# Fitting a minibinder to a Micromonosporaceae phosphatase domain

This site asks a binder to cover aromatic and aliphatic side chains while accommodating the charged residues scattered among them. It belongs to a Micromonosporaceae protein containing a tyrosine-specific protein phosphatase domain, and the binder is a 90-residue minibinder. All structures and binding outcomes here are computer predictions, with nothing measured.

Target sequence: MTITPAAERSIAFAALFNFRDLGGLTTKDGRKVRRRTVYRSDTLSRLGAEDRVAFTALGIRTVIDLRRPAEVASMGRVPEWTQVVWRHNHLDHPLWDHSTYTAEIGVARWLSERYLELAHHGRTDIARVIGMLADDRNGPTVVHCVAGKDRTGLIAALALDLLGVPEDQIAADYALTERSAPAFSNWVRTAFPNEDHTNPPPFYTHTPAEAMMITLHGLRHRHGSVAEYLVAAGLHRERLDRLRTRLLEA

Starting binder: MKKFKFKLSKKLLIKILGPKYSEEEIDSLENKSGKEFEIFLLELLDEIHDEEFVENLDDEEKEEIEEFKKEIKEEFGDKIIYLLIKQYYF

Co-folded model of the target and the binder:
Amino acid sequence: MTITPAAERSIAFAALFNFRDLGGLTTKDGRKVRRRTVYRSDTLSRLGAEDRVAFTALGIRTVIDLRRPAEVASMGRVPEWTQVVWRHNHLDHPLWDHSTYTAEIGVARWLSERYLELAHHGRTDIARVIGMLADDRNGPTVVHCVAGKDRTGLIAALALDLLGVPEDQIAADYALTERSAPAFSNWVRTAFPNEDHTNPPPFYTHTPAEAMMITLHGLRHRHGSVAEYLVAAGLHRERLDRLRTRLLEA
Amino acid sequence: MKKFKFKLSKKLLIKILGPKYSEEEIDSLENKSGKEFEIFLLELLDEIHDEEFVENLDDEEKEEIEEFKKEIKEEFGDKIIYLLIKQYYF
Repeated sequence: MTITPAAERSIAFAALFNFRDLGGLTTKDGRKVRRRTVYRSDTLSRLGAEDRVAFTALGIRTVIDLRRPAEVASMGRVPEWTQVVWRHNHLDHPLWDHSTYTAEIGVARWLSERYLELAHHGRTDIARVIGMLADDRNGPTVVHCVAGKDRTGLIAALALDLLGVPEDQIAADYALTERSAPAFSNWVRTAFPNEDHTNPPPFYTHTPAEAMMITLHGLRHRHGSVAEYLVAAGLHRERLDRLRTRLLEA
Repeated sequence: MKKFKFKLSKKLLIKILGPKYSEEEIDSLENKSGKEFEIFLLELLDEIHDEEFVENLDDEEKEEIEEFKKEIKEEFGDKIIYLLIKQYYF
């Protein structure tokens, strides 16, 4: 699996570890996903003065915050100086039970089961987020959660699938998040020095491409396609066309 | 983690947890500890910070929630943030 321009899509910030453009990927029919239109990220609440110039230069108009109410209340939201339109659209799903993980199941399968649970329980929230990505009135948009891995990764994968990006490239894009794991882990250790950070479960730091492959296969098996999953969840078919018009280059 | 016995009325607990938990489970919350308590605590925290939920409460219920938030901040501090981060991989 290859994402040819992977390094070119990542944008370096002092306070963000997982910020990248969704644009630049190529669809099965040879079109490109439009650059500088939709980005994905870890939590923007860490943005500070060191990143002001770089973030402002992107011209972000809308931030879609996928985090739970408790996460927003506890960690804060994107700083006021960004002057973005903040859209809180958390994905409502059951808290994960980490005790169900075993080495026999493995990281990829275990994560895919969590993502399918999220897709089921949060389906109307997910459809609403995809609808917001289809709305060009939102301007350049960032979608994020805490780490930018699971909730954000699912939204990104669904959007890219609807655009016609090959699944191996979608899965490879999801897997790029693993590069951020050392920096994110270091931030957690530094921010919470009194907690035990030894021997983290492997699903904390591993972002295997196979997890998203299994997830997409599971959704297609259950619903026929990602498009049909979203339509059943409340997304109007017109929004699918608008998503493609907005996010694909002519 | 502390046992769940802070000053939230049963009526309000039922509003917050009732769709997911039976009254018997809610009545037993005072006896929860460890991981089970942490899960209940995180679920409570989501609902009491949900603006749509809170706006539909009466003034007494809103005051109960504000007092509960103070108790949690005093008791747990930054531990809550750490517990939330652990839920979804870092």

The binder engages mainly through helix 3, helix 6 and a short C-terminal tail. Each candidate mutates the running best, initially this starting design.

## K35Q and I81T

According to the prediction, this candidate binds better than the starting design, and both mutations carry forward. On binder helix 6, Thr81 keeps isoleucine's contact with target Phe192 and trades packing against Ser74 and Met75 for a hydrogen bond to Ser74. A small hydroxyl side chain plausibly suits this partly polar spot, though Gln35 on helix 3, now grazing target residues 96–99, may contribute.

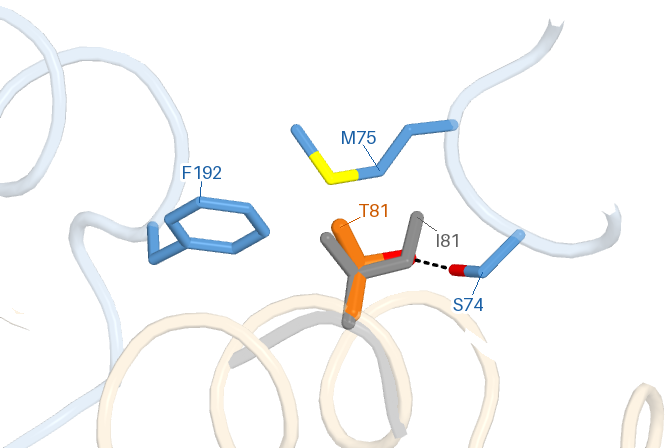
I81T beside target Ser74, Met75 and Phe192, with the old side chain gray, the new one orange and target residues blue. Here and below, any dashes link polar atoms that lie close in one sampled model; the text goes by what most predictions agree on, which may be fewer bonds.

## E51K, D78E, T81P and I85L

This combination is predicted to be unfavorable. Binder Pro81 loses the hydrogen bond to target Ser74 and may distort helix 6. Leu85 exchanges target Met75 for Val188, while Glu78 loosens against Phe192. Binder position 51 offers little contact either way.

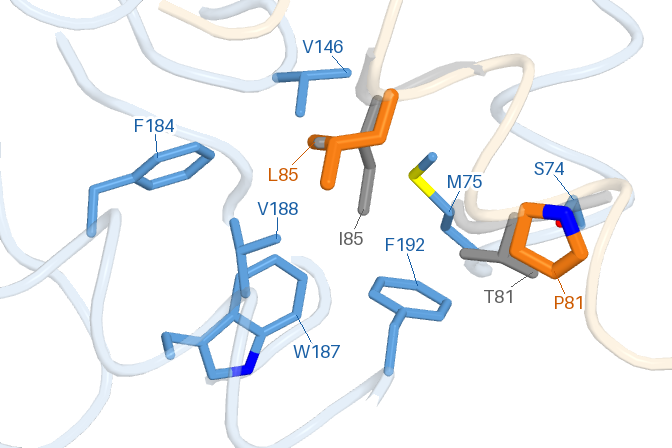
I85L and T81P near target Ser74, Met75, Phe184, Trp187 and Phe192.

## Q35S, D46L, L84V and Y88D

Modelled binding deteriorates sharply. Binder Asp88 gains a salt bridge to target Arg151 but sits near Glu71 and Asp150, where repulsion may outweigh it. Leu46 forfeits aspartate's salt bridge to target Arg68 and hydrogen bond to the Ala70 backbone. The smaller Ser35 and Val84 also shed contacts.

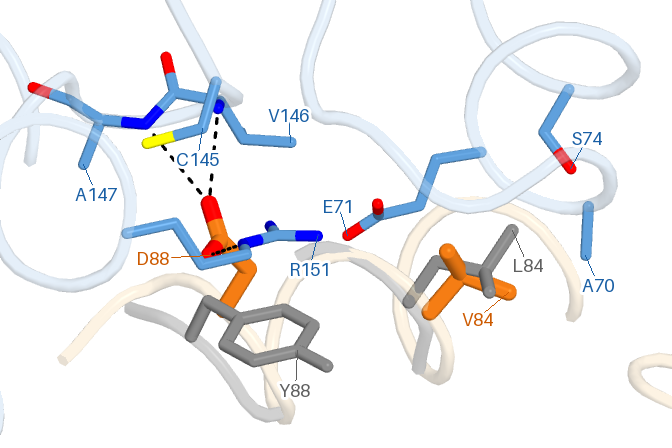
Y88D and L84V near target Ala70, Glu71, Val146 and Arg151.

## Q35G, E43N, H49F and F90L

The prediction has this candidate binding worse than the running best. In the binder's tail, Leu90 leaves target Tyr204 and reaches Trp96, Asp150 and Phe203. On helix 3, Phe49 adds target Ala70, but Asn43 loosens against Leu95 and Gly35 disengages. No single cause stands out.

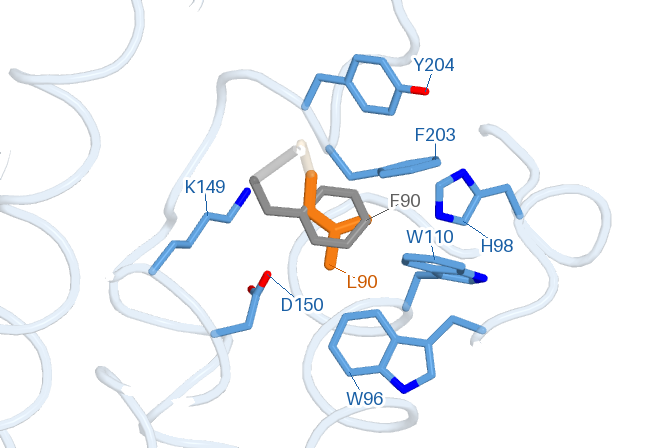
F90L among target Trp96, Lys149, Asp150, Phe203 and Tyr204.

## K79E and F90R

The computed effect of this pair is unfavorable. Binder Lys79 forms a salt bridge with target Glu195, which Glu79 turns into a like-charge pairing, a likely cost. Arg90 keeps contact with target Tyr204 and swaps Lys149 for Phe184.

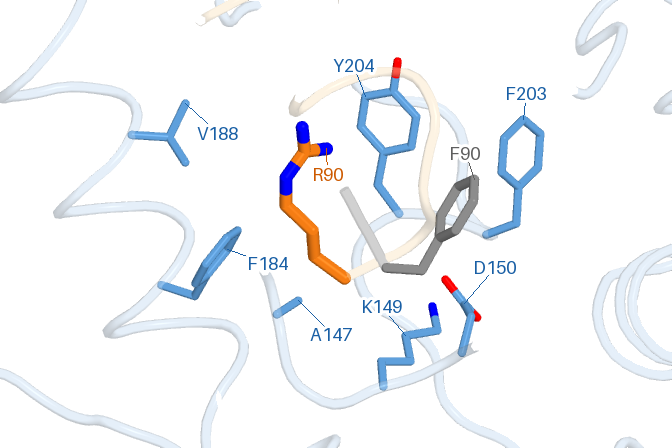
F90R near target Lys149, Phe184 and Tyr204.

## Y89R and F90S

Predicted binding remains comparable, and the running best stays. Binder Arg89 keeps target Tyr204, loses Phe184 and hydrogen-bonds through its backbone to Lys149. Ser90 settles against target Trp110 and Phe203. The tail seems able to manage without its two rings.

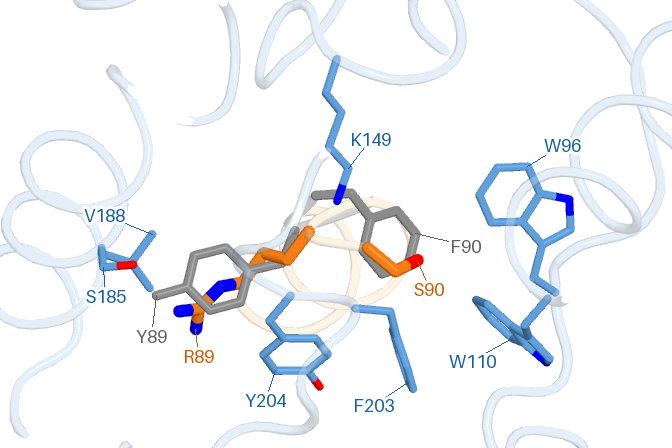
F90S and Y89R near target Trp110, Lys149, Phe203 and Tyr204.

## E43N, D46N, Y88A and Y89R

This candidate is predicted to bind better, and all four mutations carry forward. Binder Ala88 rests on target Val146, giving up tyrosine's contacts with Arg68, His93, Trp96 and Arg151. Arg89 retains target Phe184 and Tyr204 and adds a hydrogen bond to Ser185. Asn46 loses the salt bridge but keeps the hydrogen bond to target Ala70, and Asn43 still meets Leu95.

Binder Phe90 now lies against target His93, Trp96, Arg114, Tyr115 and Asp150, so shrinking residue 88 may make room for it. No mutation is isolated, however.

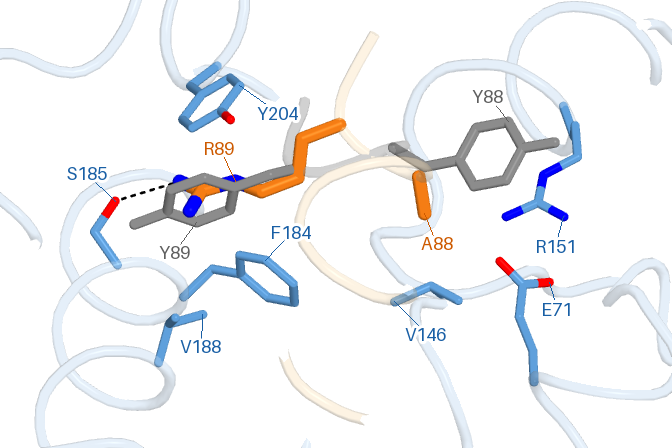
Y89R and Y88A near target Val146, Phe184, Ser185 and Tyr204.

## D50P and Q87R

These mutations are unfavorable in the model. Binder Arg87 keeps glutamine's hydrogen bond to the target Trp96 backbone but shifts from Leu95 to His98. Pro50, just past helix 3, meets target Pro69, while the helix loses contacts with Ala70, Leu95 and Asp97, suggesting a poorer fit.

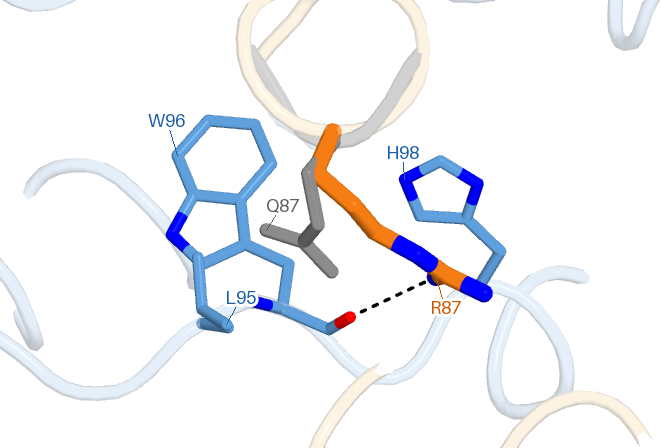
Q87R beside target Leu95, Trp96 and His98.

## K79Y and K86F

Expected binding deteriorates. Binder Tyr79 cannot preserve the salt bridge and only brushes target Glu195. Phe86 keeps target Tyr204, adding a backbone hydrogen bond to it and contact with His98. Those gains apparently fall short of offsetting the lost charge pair and reduced packing elsewhere.

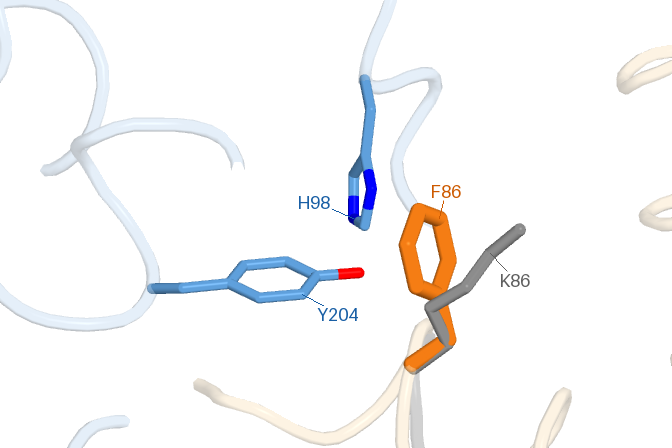
K86F beside target His98 and Tyr204.

## N43P and Q87R

According to the prediction, this candidate binds far worse than the running best. Binder Arg87 loses both target Leu95 and the hydrogen bond to Trp96. Pro43 still touches target Leu95, but proline lacks the backbone NH a helix needs, which may explain why binder Gln35 and Ile39 lose contacts along helix 3.

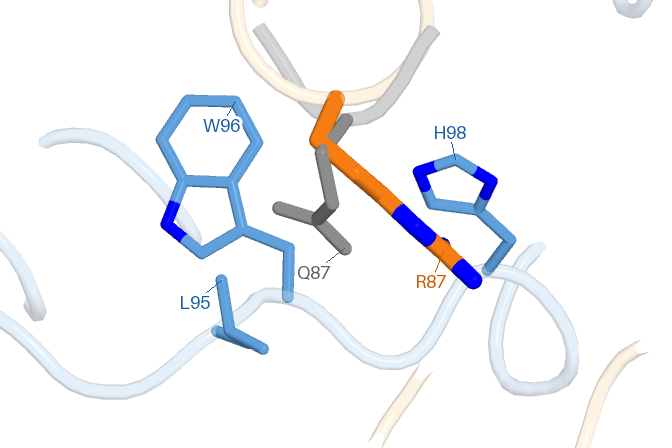
Q87R near target Leu95, Trp96 and His98.

## Y82R and I85Y

The predicted effect is unfavorable. Binder Arg82 gains a salt bridge to target Glu195 but surrenders tyrosine's packing on Val188 and hydrogen bond to the Asp196 backbone. Tyr85 keeps isoleucine's hydrophobic partners and adds target Val146, yet its bulk may displace the binder, since helix 3 loses contacts.

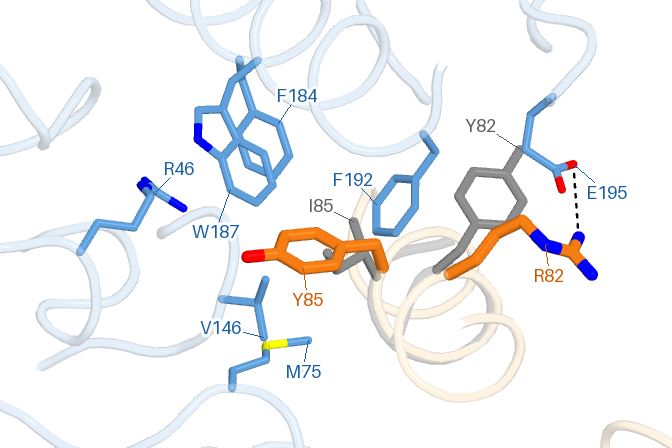
I85Y and Y82R near target Met75, Val146, Phe184, Trp187, Phe192 and Glu195.

## L45F and K86F

Computed binding deteriorates greatly. Binder Phe45 packs on target Ala70, which leucine only grazes, and Phe86 meets Tyr204 as lysine does. Binder Gln35 loses its hydrogen bond to target Asp97 and Ile39 leaves Leu95, but the contacts hardly explain so large a decline.

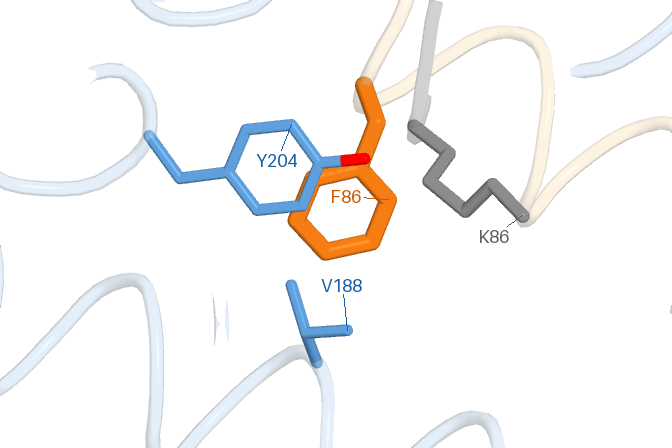
K86F near target Val188 and Tyr204.

## L45R and N46M

The model predicts weaker binding than for the running best. Binder Arg45 gains a hydrogen bond to target Ser74. Met46 packs on target Arg68 and Leu95 but, like leucine earlier, loses the hydrogen bond to Ala70, which suggests that a short polar residue fits better here.

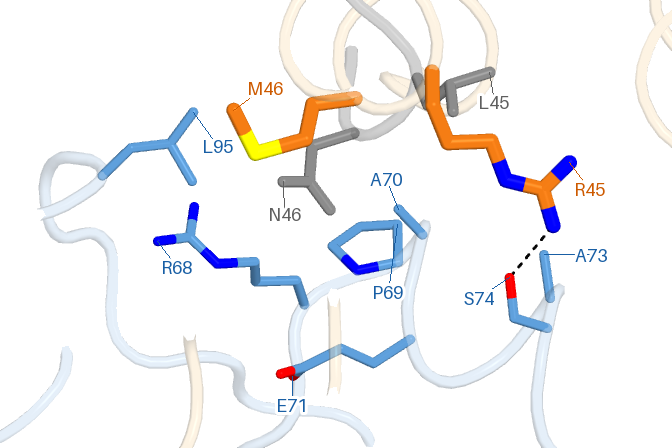
N46M and L45R near target Arg68, Ala70, Ser74 and Leu95.

## Q35E, D78F, Y82L and K86F

This set is predicted to be strongly unfavorable. Binder Glu35 brings negative charge beside target Asp97, glutamine's hydrogen-bond partner, and Leu82 loses Val188 and the bond to Asp196. Both are plausible costs. Phe78 and Phe86 find no partners beyond target Phe192 and Tyr204, respectively.

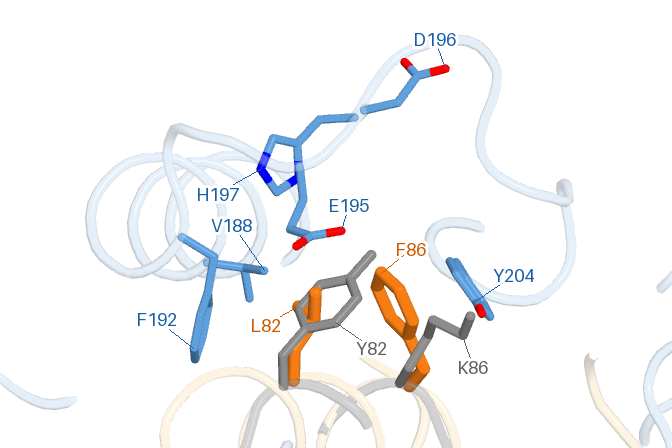
Y82L and K86F near target Val188, Phe192, Asp196 and Tyr204.

## Q35K, Y82Q, L84D and F90M

Modelled binding falls steeply. Binder Asp84 gains a salt bridge to target Arg68 and a hydrogen bond to Ser74, but puts a carboxylate against Glu71 where leucine packs. Gln82 again loses target Val188 and Asp196. These changes may outweigh binder Lys35's salt bridge to target Asp97 and Met90's broad contacts around Trp110.

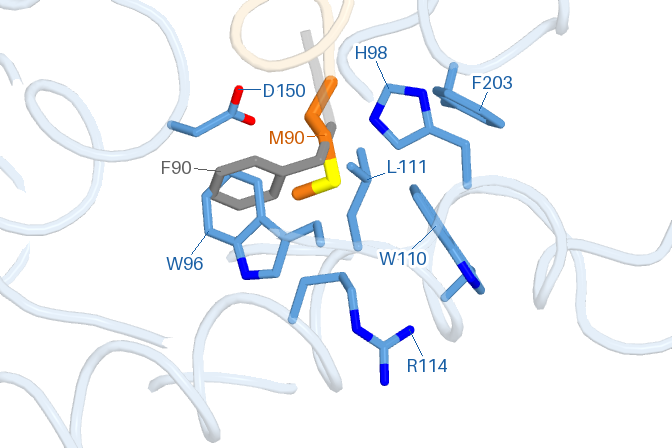
F90M among target Trp96, His98, Trp110, Leu111, Arg114 and Asp150.

## L41M, H49N, D58S and F90S

According to the prediction, this candidate binds no differently from the running best, which stays. Binder positions 41 and 58 remain off the interface, and Asn49 keeps target Pro69 and Ala73 while losing Ala70. Ser90 hydrogen-bonds to target Asp150 and, through its backbone, to Lys149, perhaps compensating for the missing ring.

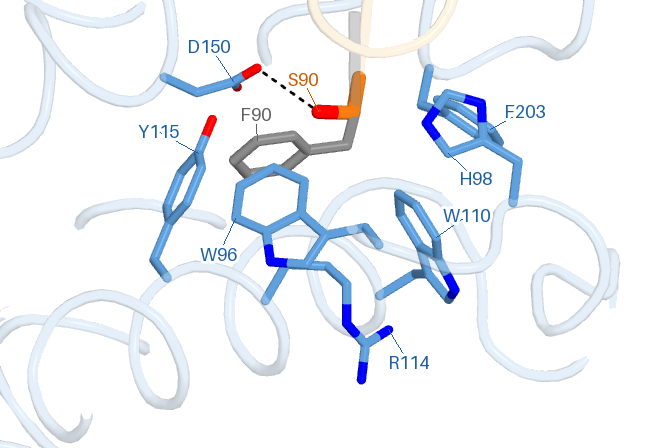
F90S among target Trp96, His98, Trp110, Asp150 and Phe203.

## The overall best design

The best design carries K35Q, E43N, D46N, I81T, Y88A and Y89R. It is predicted to bind far better than the starting design, with a confidently modelled interface.

Final binder: MKKFKFKLSKKLLIKILGPKYSEEEIDSLENKSGQEFEIFLLNLLNEIHDEEFVENLDDEEKEEIEEFKKEIKEEFGDKITYLLIKQARF

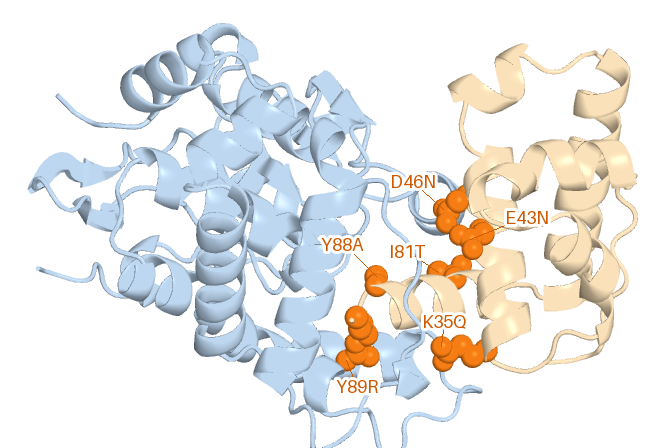
The final complex, with the target pale blue, the binder pale orange and side chains that differ from the start as orange spheres.

## What the predictions favor at this site

Mutations always come in groups, so these preferences are inferred.

On binder helix 6, the predictions favor Ile85 against target Met75, Phe184, Trp187 and Phe192, with Tyr82 covering Val188 and bonding to the Asp196 backbone. Binder Leu84 packs against target Ala70 and Glu71, and a small, neutral Ala88 suits Val146. Around these, binder Thr81 hydrogen-bonds to target Ser74, Lys79 pairs with Glu195, and Gln87 reaches the Trp96 backbone.

On helix 3, they favor a short polar residue at 46 for the target Ala70 backbone, Gln35 for Asp97, and packing from binder Ile39, Leu42 and Asn43 on target Leu95. In the tail, Arg89 combines packing on target Phe184 and Tyr204 with a hydrogen bond to Ser185, while position 90 appears to accept phenylalanine or serine.

They argue against acidic side chains facing target Glu71, Asp97, Asp150 or Glu195, and against proline within either binding helix. Every candidate that replaces binder Tyr82 or introduces Phe86 or Arg87 is also predicted to bind worse.